The surface this binder covers on the ribonuclease VapC is mostly helical. It takes in a stretch with a tyrosine and two acidic side chains, a longer run mixing hydrophobic and charged residues, and a short loop. The binder, a 68-residue minibinder, meets it with its second and third helices.

Target sequence: MKYVVDANIILSGLIADSMTRRLLVELEDGLLTPAYVYDEIGAYTEMVSEKAGLSPVGVEELIELLFERIDVVPRPVVLDSLQEAARIMRNTDPDDAVYLAAAIERDAHLWSDDSDYDEQDAVPVARTDDIVERFEQQISEL

Starting binder: DDEDDEEQEEIIERLLRILREYAEHGNDFEVTQAYLDAYAWFADRFPERADEFGDAGAPVLREYVERQ

A model of the two together, with the target as the first chain:
Amino acid sequence: MKYVVDANIILSGLIADSMTRRLLVELEDGLLTPAYVYDEIGAYTEMVSEKAGLSPVGVEELIELLFERIDVVPRPVVLDSLQEAARIMRNTDPDDAVYLAAAIERDAHLWSDDSDYDEQDAVPVARTDDIVERFEQQISEL
Amino acid sequence: DDEDDEEQEEIIERLLRILREYAEHGNDFEVTQAYLDAYAWFADRFPERADEFGDAGAPVLREYVERQ
């Protein structure tokens, strides 16, 4: 499976949500995110530093480590579906459209706990509970 | 009707000028956010013409990304 992760999933992994961090590191399925996410999570560096108990430099190092496992969808690729995604998501948070566009372009599932994505059917959505079940199947197959 | 259409077209031109300003001075996050916020705002305000800013603004955003 391929999963586009949104900013909140990445932030949860950064602030020491131990299950989400483990999934981000150990899930064998492909993880994707649009390049937009760097700027979005960058706005939260101070909050992450406080909640994770890391210096701002330590936060940036953890981000770099996580992104070794996450493939970045290039901005031009995201743009190819951004207008369609914005149309679909216009009654929700506009930033949701960026992650939807990336998932459309990569024929991927979305990994998100945001119920705003329940209002669309362009791509399948997996909540963290669904990813936990996926990971449990992964472990049992070993 | 004609006066409403002229008002809406004027609003689209104002939103496009704002988007171009972000494209000249902002980073990719700021430009993308400006496009999406204006799209959502215009679509909510003028639901019968919901996609018109989105259509007009998409080339501006594409040109910005291609220059990067």

All structures here are models, and whether a swap strengthens, weakens or preserves binding is decided by computation, not measurement. Each variant is built on and compared with the best design so far, the incumbent. Swaps are always in the binder.

Does the D28N and D51R variant gain or lose affinity for the target?

Result: It is predicted to lose a great deal. In the starting design, D28 on helix 2 forms a salt bridge with the target's R75, and D51 on helix 3 forms another with R87. Asparagine removes one negative charge and arginine reverses the other. The variant has no reliable docked model, and either swap could be responsible.

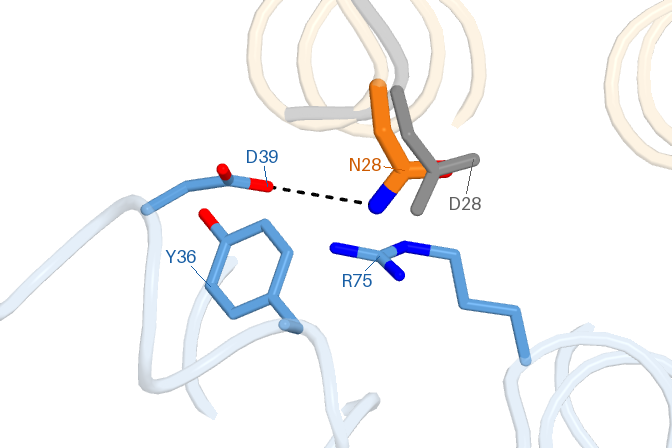
D28N near target Y36, D39 and R75, with the old side chain gray, the new one orange and the target's residues blue. The close-ups each come from a single predicted structure, whose polar contacts are dashed; the text goes by what most predictions agree on, which may be fewer bonds.

Do L36M and R62F together improve or worsen binding?

Result: They worsen predicted binding sharply. L36, on helix 2, nestles against the target's hydrophobic L82, P94 and A97. R62, on helix 3, lies along target L79 and pairs with D80. Methionine is more flexible than leucine, and phenylalanine cannot form a salt bridge, but this variant cannot separate the two effects or be placed with confidence.

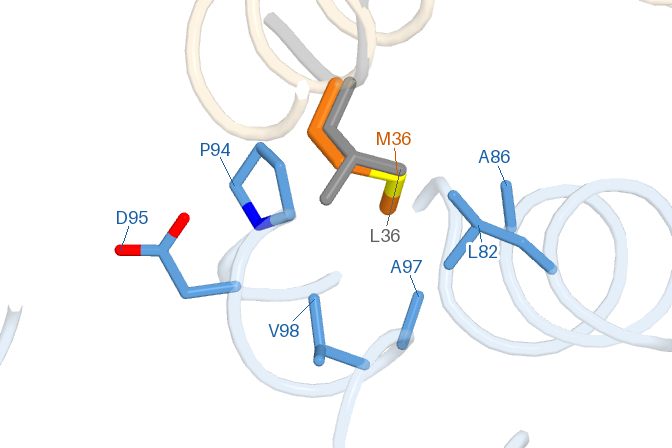
L36M, overlaid on the incumbent's pose, among target L82, A86, P94 and A97.

Can A40Q be regarded as beneficial for engaging the target?

Result: No, it is predicted to be inconsequential. A40, on helix 2, only grazes R90 in the target's loop. Glutamine reaches farther, touching R90 and P94 and hydrogen bonding to the backbone of R90 and T92. Those bonds may merely repay the cost of taking a polar group out of water. The incumbent stays.

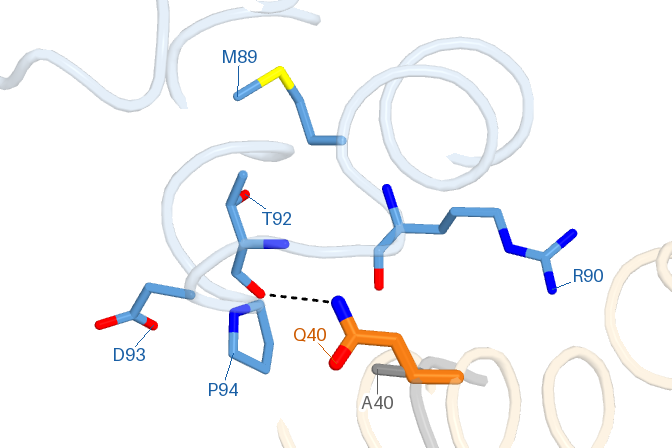
A40Q beside target R90, T92 and P94.

Does R62F on its own weaken the interaction?

Result: Yes, the computed interaction is far weaker, with no convincing bound arrangement. This swap is therefore enough for a large loss without L36M. Arginine offers a hydrocarbon stem to the target's L79 and a charged tip to D80. A phenyl ring could supply only the greasy half, which suggests that the charge matters.

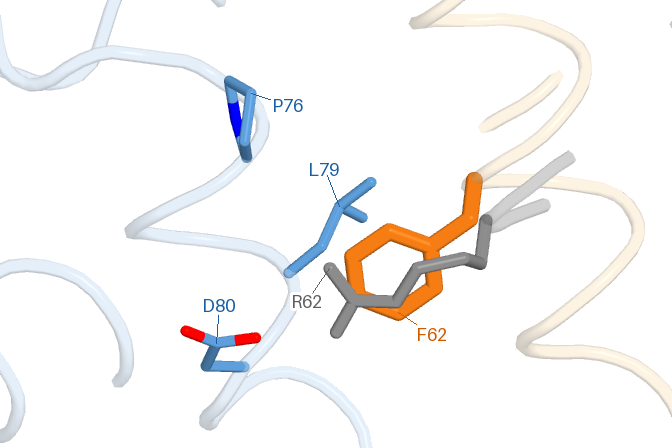
R62F near target P76, L79 and D80.

With D37E and L61E, is affinity gained or lost?

Result: It is lost, by a wide predicted margin. D37, on helix 2, just brushes the target's P94, while L61, on helix 3, rests on L79. Trading that leucine for a charge, with the acidic target D80 nearby, looks like the harsher change. That remains an inference, since the swaps come together and the variant's placement is uncertain.

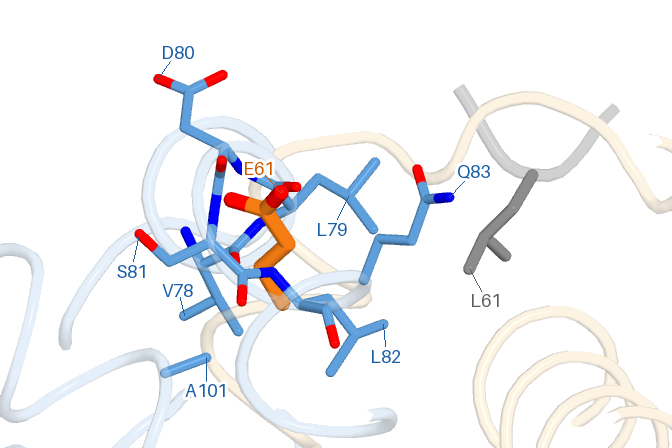
L61E, overlaid on the incumbent's pose, near target L79, D80 and L82.

Is binding better or worse with A40W and D51V?

Result: Much worse, in the prediction. Tryptophan puts a very large ring where alanine scarcely reached the target's R90, and valine removes the acid that paired with R87. Crowding, the missing salt bridge or valine's poor fit to a helix could each contribute. Without a trustworthy model of the complex, the blame cannot be assigned.

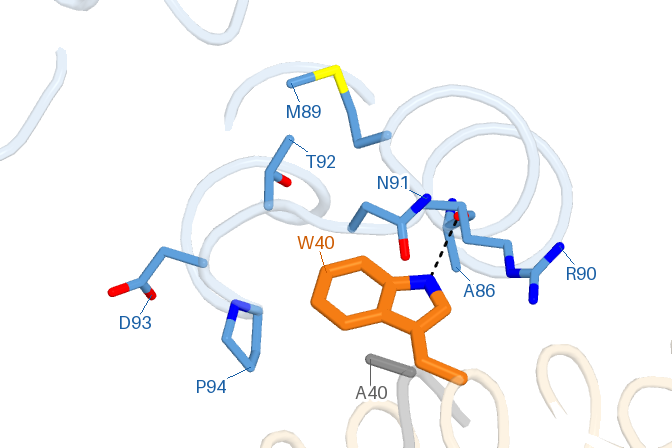
A40W beside target A86, R90, N91 and P94.

Is V65L beneficial for engagement of the target?

Result: No, it is predicted to be detrimental. V65, late in helix 3, touches the target's R75, P76 and L79. Leucine keeps only L79, and elsewhere the binder's F29 loses contact with target E40. The compact valine seems to fit this spot in a way that a longer side chain does not.

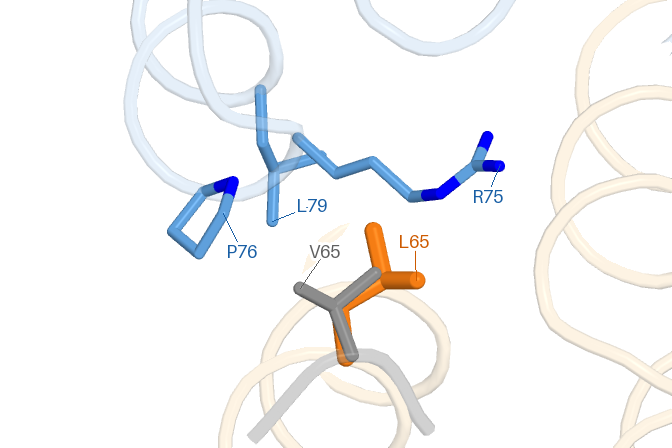
V65L against target R75, P76 and L79.

Does R62P weaken the hold on the target?

Result: Yes, the modelled interaction weakens greatly, and no dependable docking emerges. Like phenylalanine, proline cannot replace the salt bridge to the target's D80. It also lacks a backbone amide hydrogen, so it may distort helix 3 just where that helix crosses target L79.

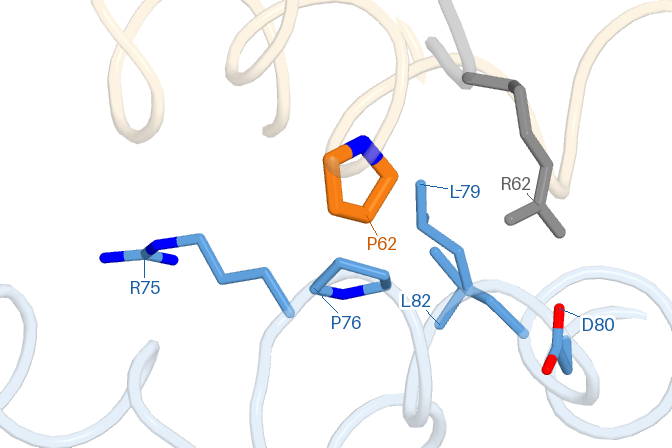
R62P, overlaid on the incumbent's pose, near target P76, L79 and D80.

Does the Y35T variant gain or lose affinity?

Result: Predicted affinity drops steeply. Y35, on helix 2, lays its ring against the target's L82. Threonine is much shorter and less comfortable in a helix, so it probably leaves that leucine poorly covered. The variant's position on the target is too uncertain to check this.

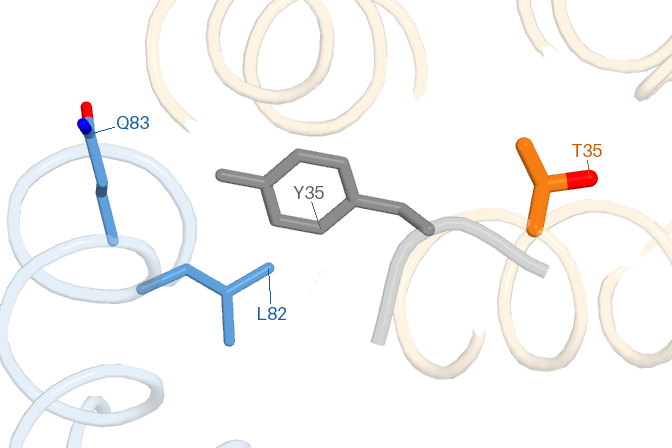
Y35T, overlaid on the incumbent's pose, near target L82 and Q83.

Do F29I and L36F improve or worsen binding?

Result: They worsen it severely, by the computation. F29, on helix 2, sits against the target's Y36, D39 and E40, and the binder's L36 fills the space by L82, P94 and A97. Both positions stay hydrophobic, so altered shape is a plausible cause. No credible complex forms in the model, and neither swap can be singled out.

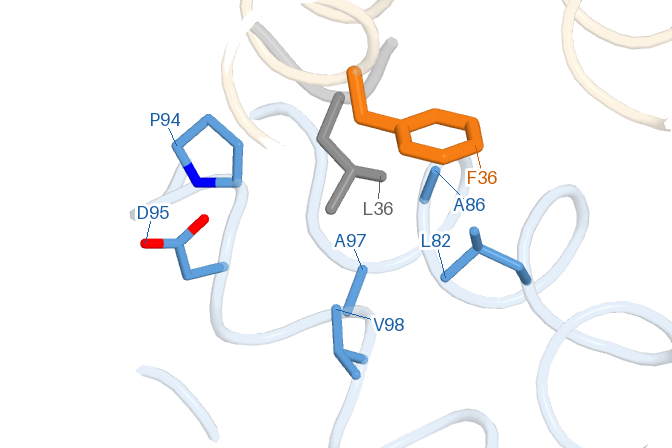
L36F, overlaid on the incumbent's pose, among target L82, P94, A97 and V98.

Can E9Q with F29R be counted as beneficial?

Result: Yes, the pair is predicted to be beneficial. Position 9, on helix 1, has no lasting target contact before or after. R29 keeps phenylalanine's packing against the target's Y36, D39 and E40, and adds a backbone hydrogen bond with D39 and a salt bridge to D95. Meanwhile the binder's D51 stops packing against R87.

A positive charge suits this acidic patch, making F29R the likelier contributor, although E9Q also makes the binder less negative. Both swaps carry forward in the new incumbent.

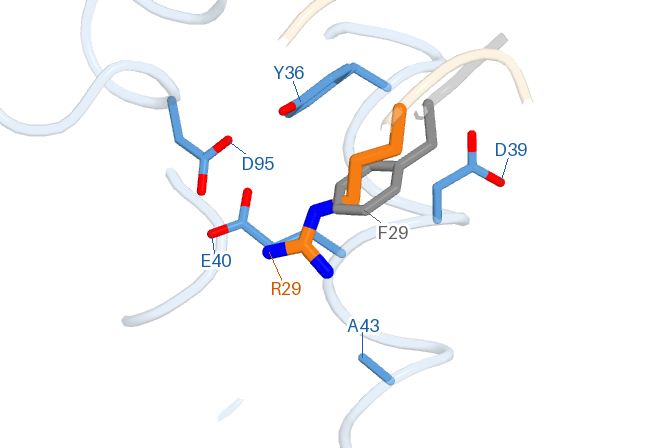
F29R among target Y36, D39, E40 and D95.

Does combining L61V with R62F weaken the interaction?

Result: Yes, the predicted weakening is large, and the binder finds no well-defined seat. Both original residues cover the target's L79. Valine shortens one, and phenylalanine again removes the partner of target D80. Since R62F alone was so costly earlier, this says little about L61V.

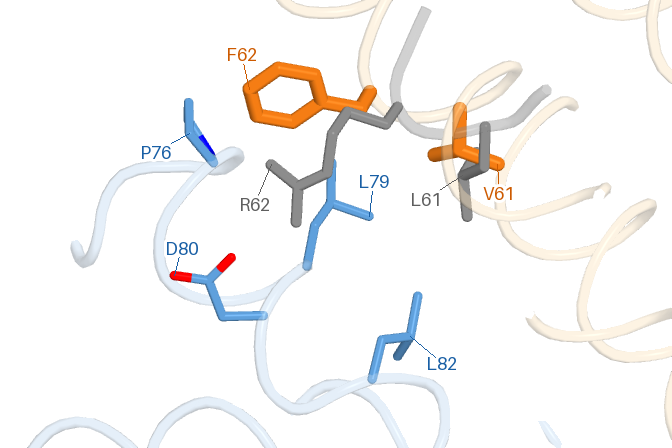
R62F and L61V near target L79, D80 and L82.

Is affinity gained or lost with R29A?

Result: The models say it is lost. Alanine still touches the target's Y36 and D39 and keeps the backbone hydrogen bond, but the E40 contact and D95 salt bridge disappear. A new hydrogen bond from the binder's Q33 to target Y36 does not make up the difference. This isolates a contribution from the arginine side chain, probably through its reach and charge.

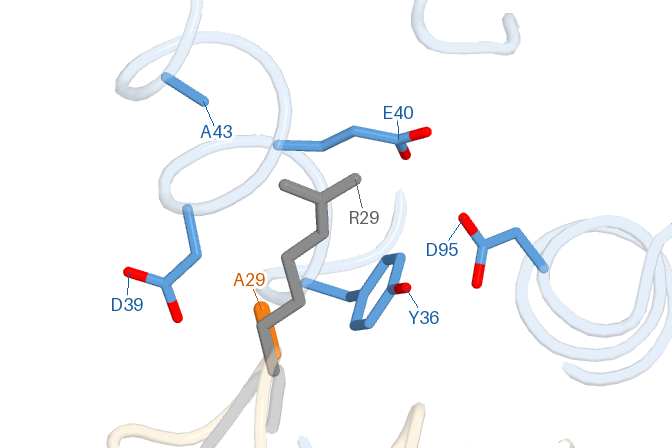
R29A near target Y36, D39, E40 and D95.

Does A40Y improve or worsen binding?

Result: It improves predicted binding. Where alanine hardly met the target's R90, tyrosine packs against A86, R90 and N91. The surroundings adjust: the binder's D51 regains its packing on R87 and G54 makes a backbone hydrogen bond with Q83, while L36 loses A86 and A97 and Y39 loses R87.

A broad ring may cover the loop more profitably than glutamine did. The earlier tryptophan came with D51V, so it does not rule out aromatics here. A40Y joins the incumbent.

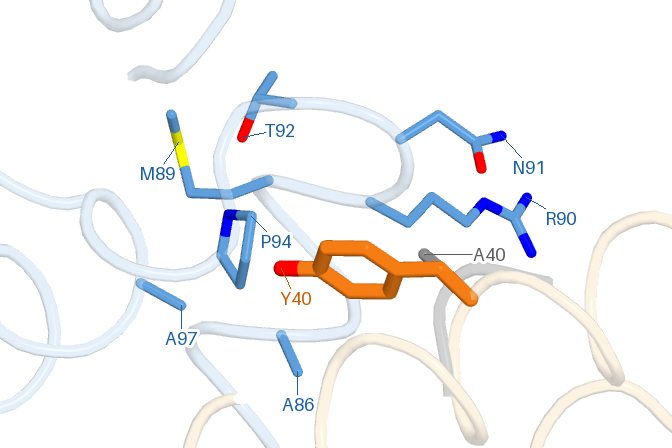
A40Y against target A86, R90 and N91.

Is A58I beneficial for engaging the target?

Result: No, it is computed to make little difference. A58, on helix 3, touches the target's Q83, and isoleucine reaches L82 as well. The binder's L36 recovers its contact with A97, but the D51 packing on R87 and the G54 bond to Q83 are lost. Gains and losses appear to cancel, and alanine stays.

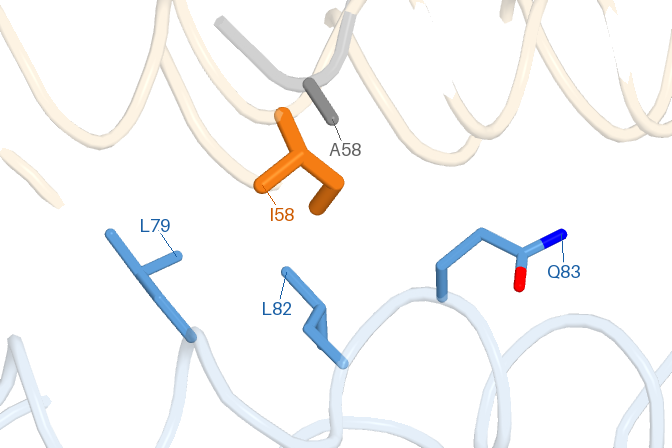
A58I near target L79, L82 and Q83.

Does N27L weaken the interaction?

Result: Yes, it is predicted to weaken it greatly. N27, in the loop before helix 2, only skims the target's D39. Leucine makes no steady target contact, and the binder's D51 again loses its packing on R87. These small changes do not explain so large a drop. Asparagine often shapes turns and caps helices, so its role may lie in the binder's own fold.

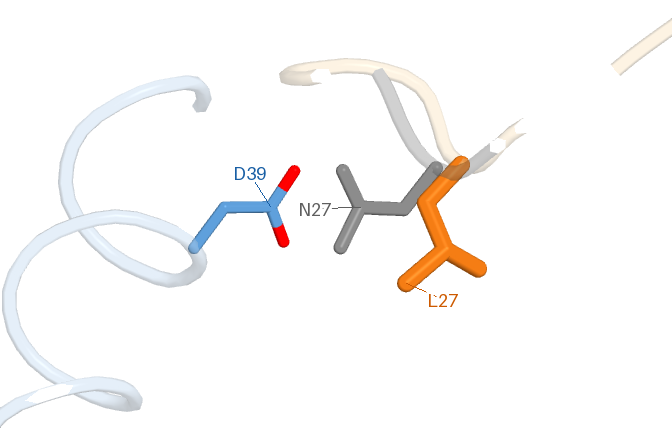
N27L beside target D39.

The best design overall carries E9Q, F29R and A40Y. It is predicted to bind far better than the start, with a confidently modelled interface.

Final binder: DDEDDEEQQEIIERLLRILREYAEHGNDREVTQAYLDAYYWFADRFPERADEFGDAGAPVLREYVERQ

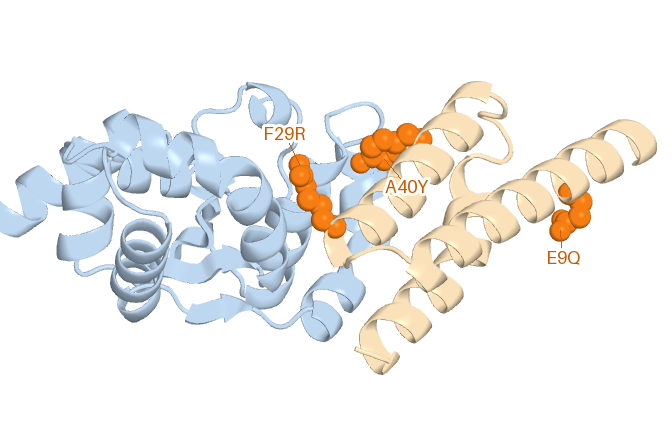
The final complex, with the target pale blue, the binder pale orange and the side chains that differ from the start as orange spheres.

So what does this target want? The predictions favor a hydrophobic center, with the binder's Y35 and L36 on the target's L82, and L61, the stem of R62 and a compact V65 around L79. At the target's R90 loop, they prefer tyrosine at binder position 40.

Around that center, they favor complementary charges: arginine at binder position 29 for the acidic patch of D39, E40 and D95, and arginine at 62 for D80. D28 and D51 face the target's R75 and R87 and look worth keeping, though they, like L36 and L61, were only changed alongside other residues.

The predictions argue against phenylalanine or proline at binder position 62, threonine at 35, leucine at 65 or 27, and trimming R29 to alanine. Extra contacts alone, as with Q40 and I58, bring no clear predicted gain.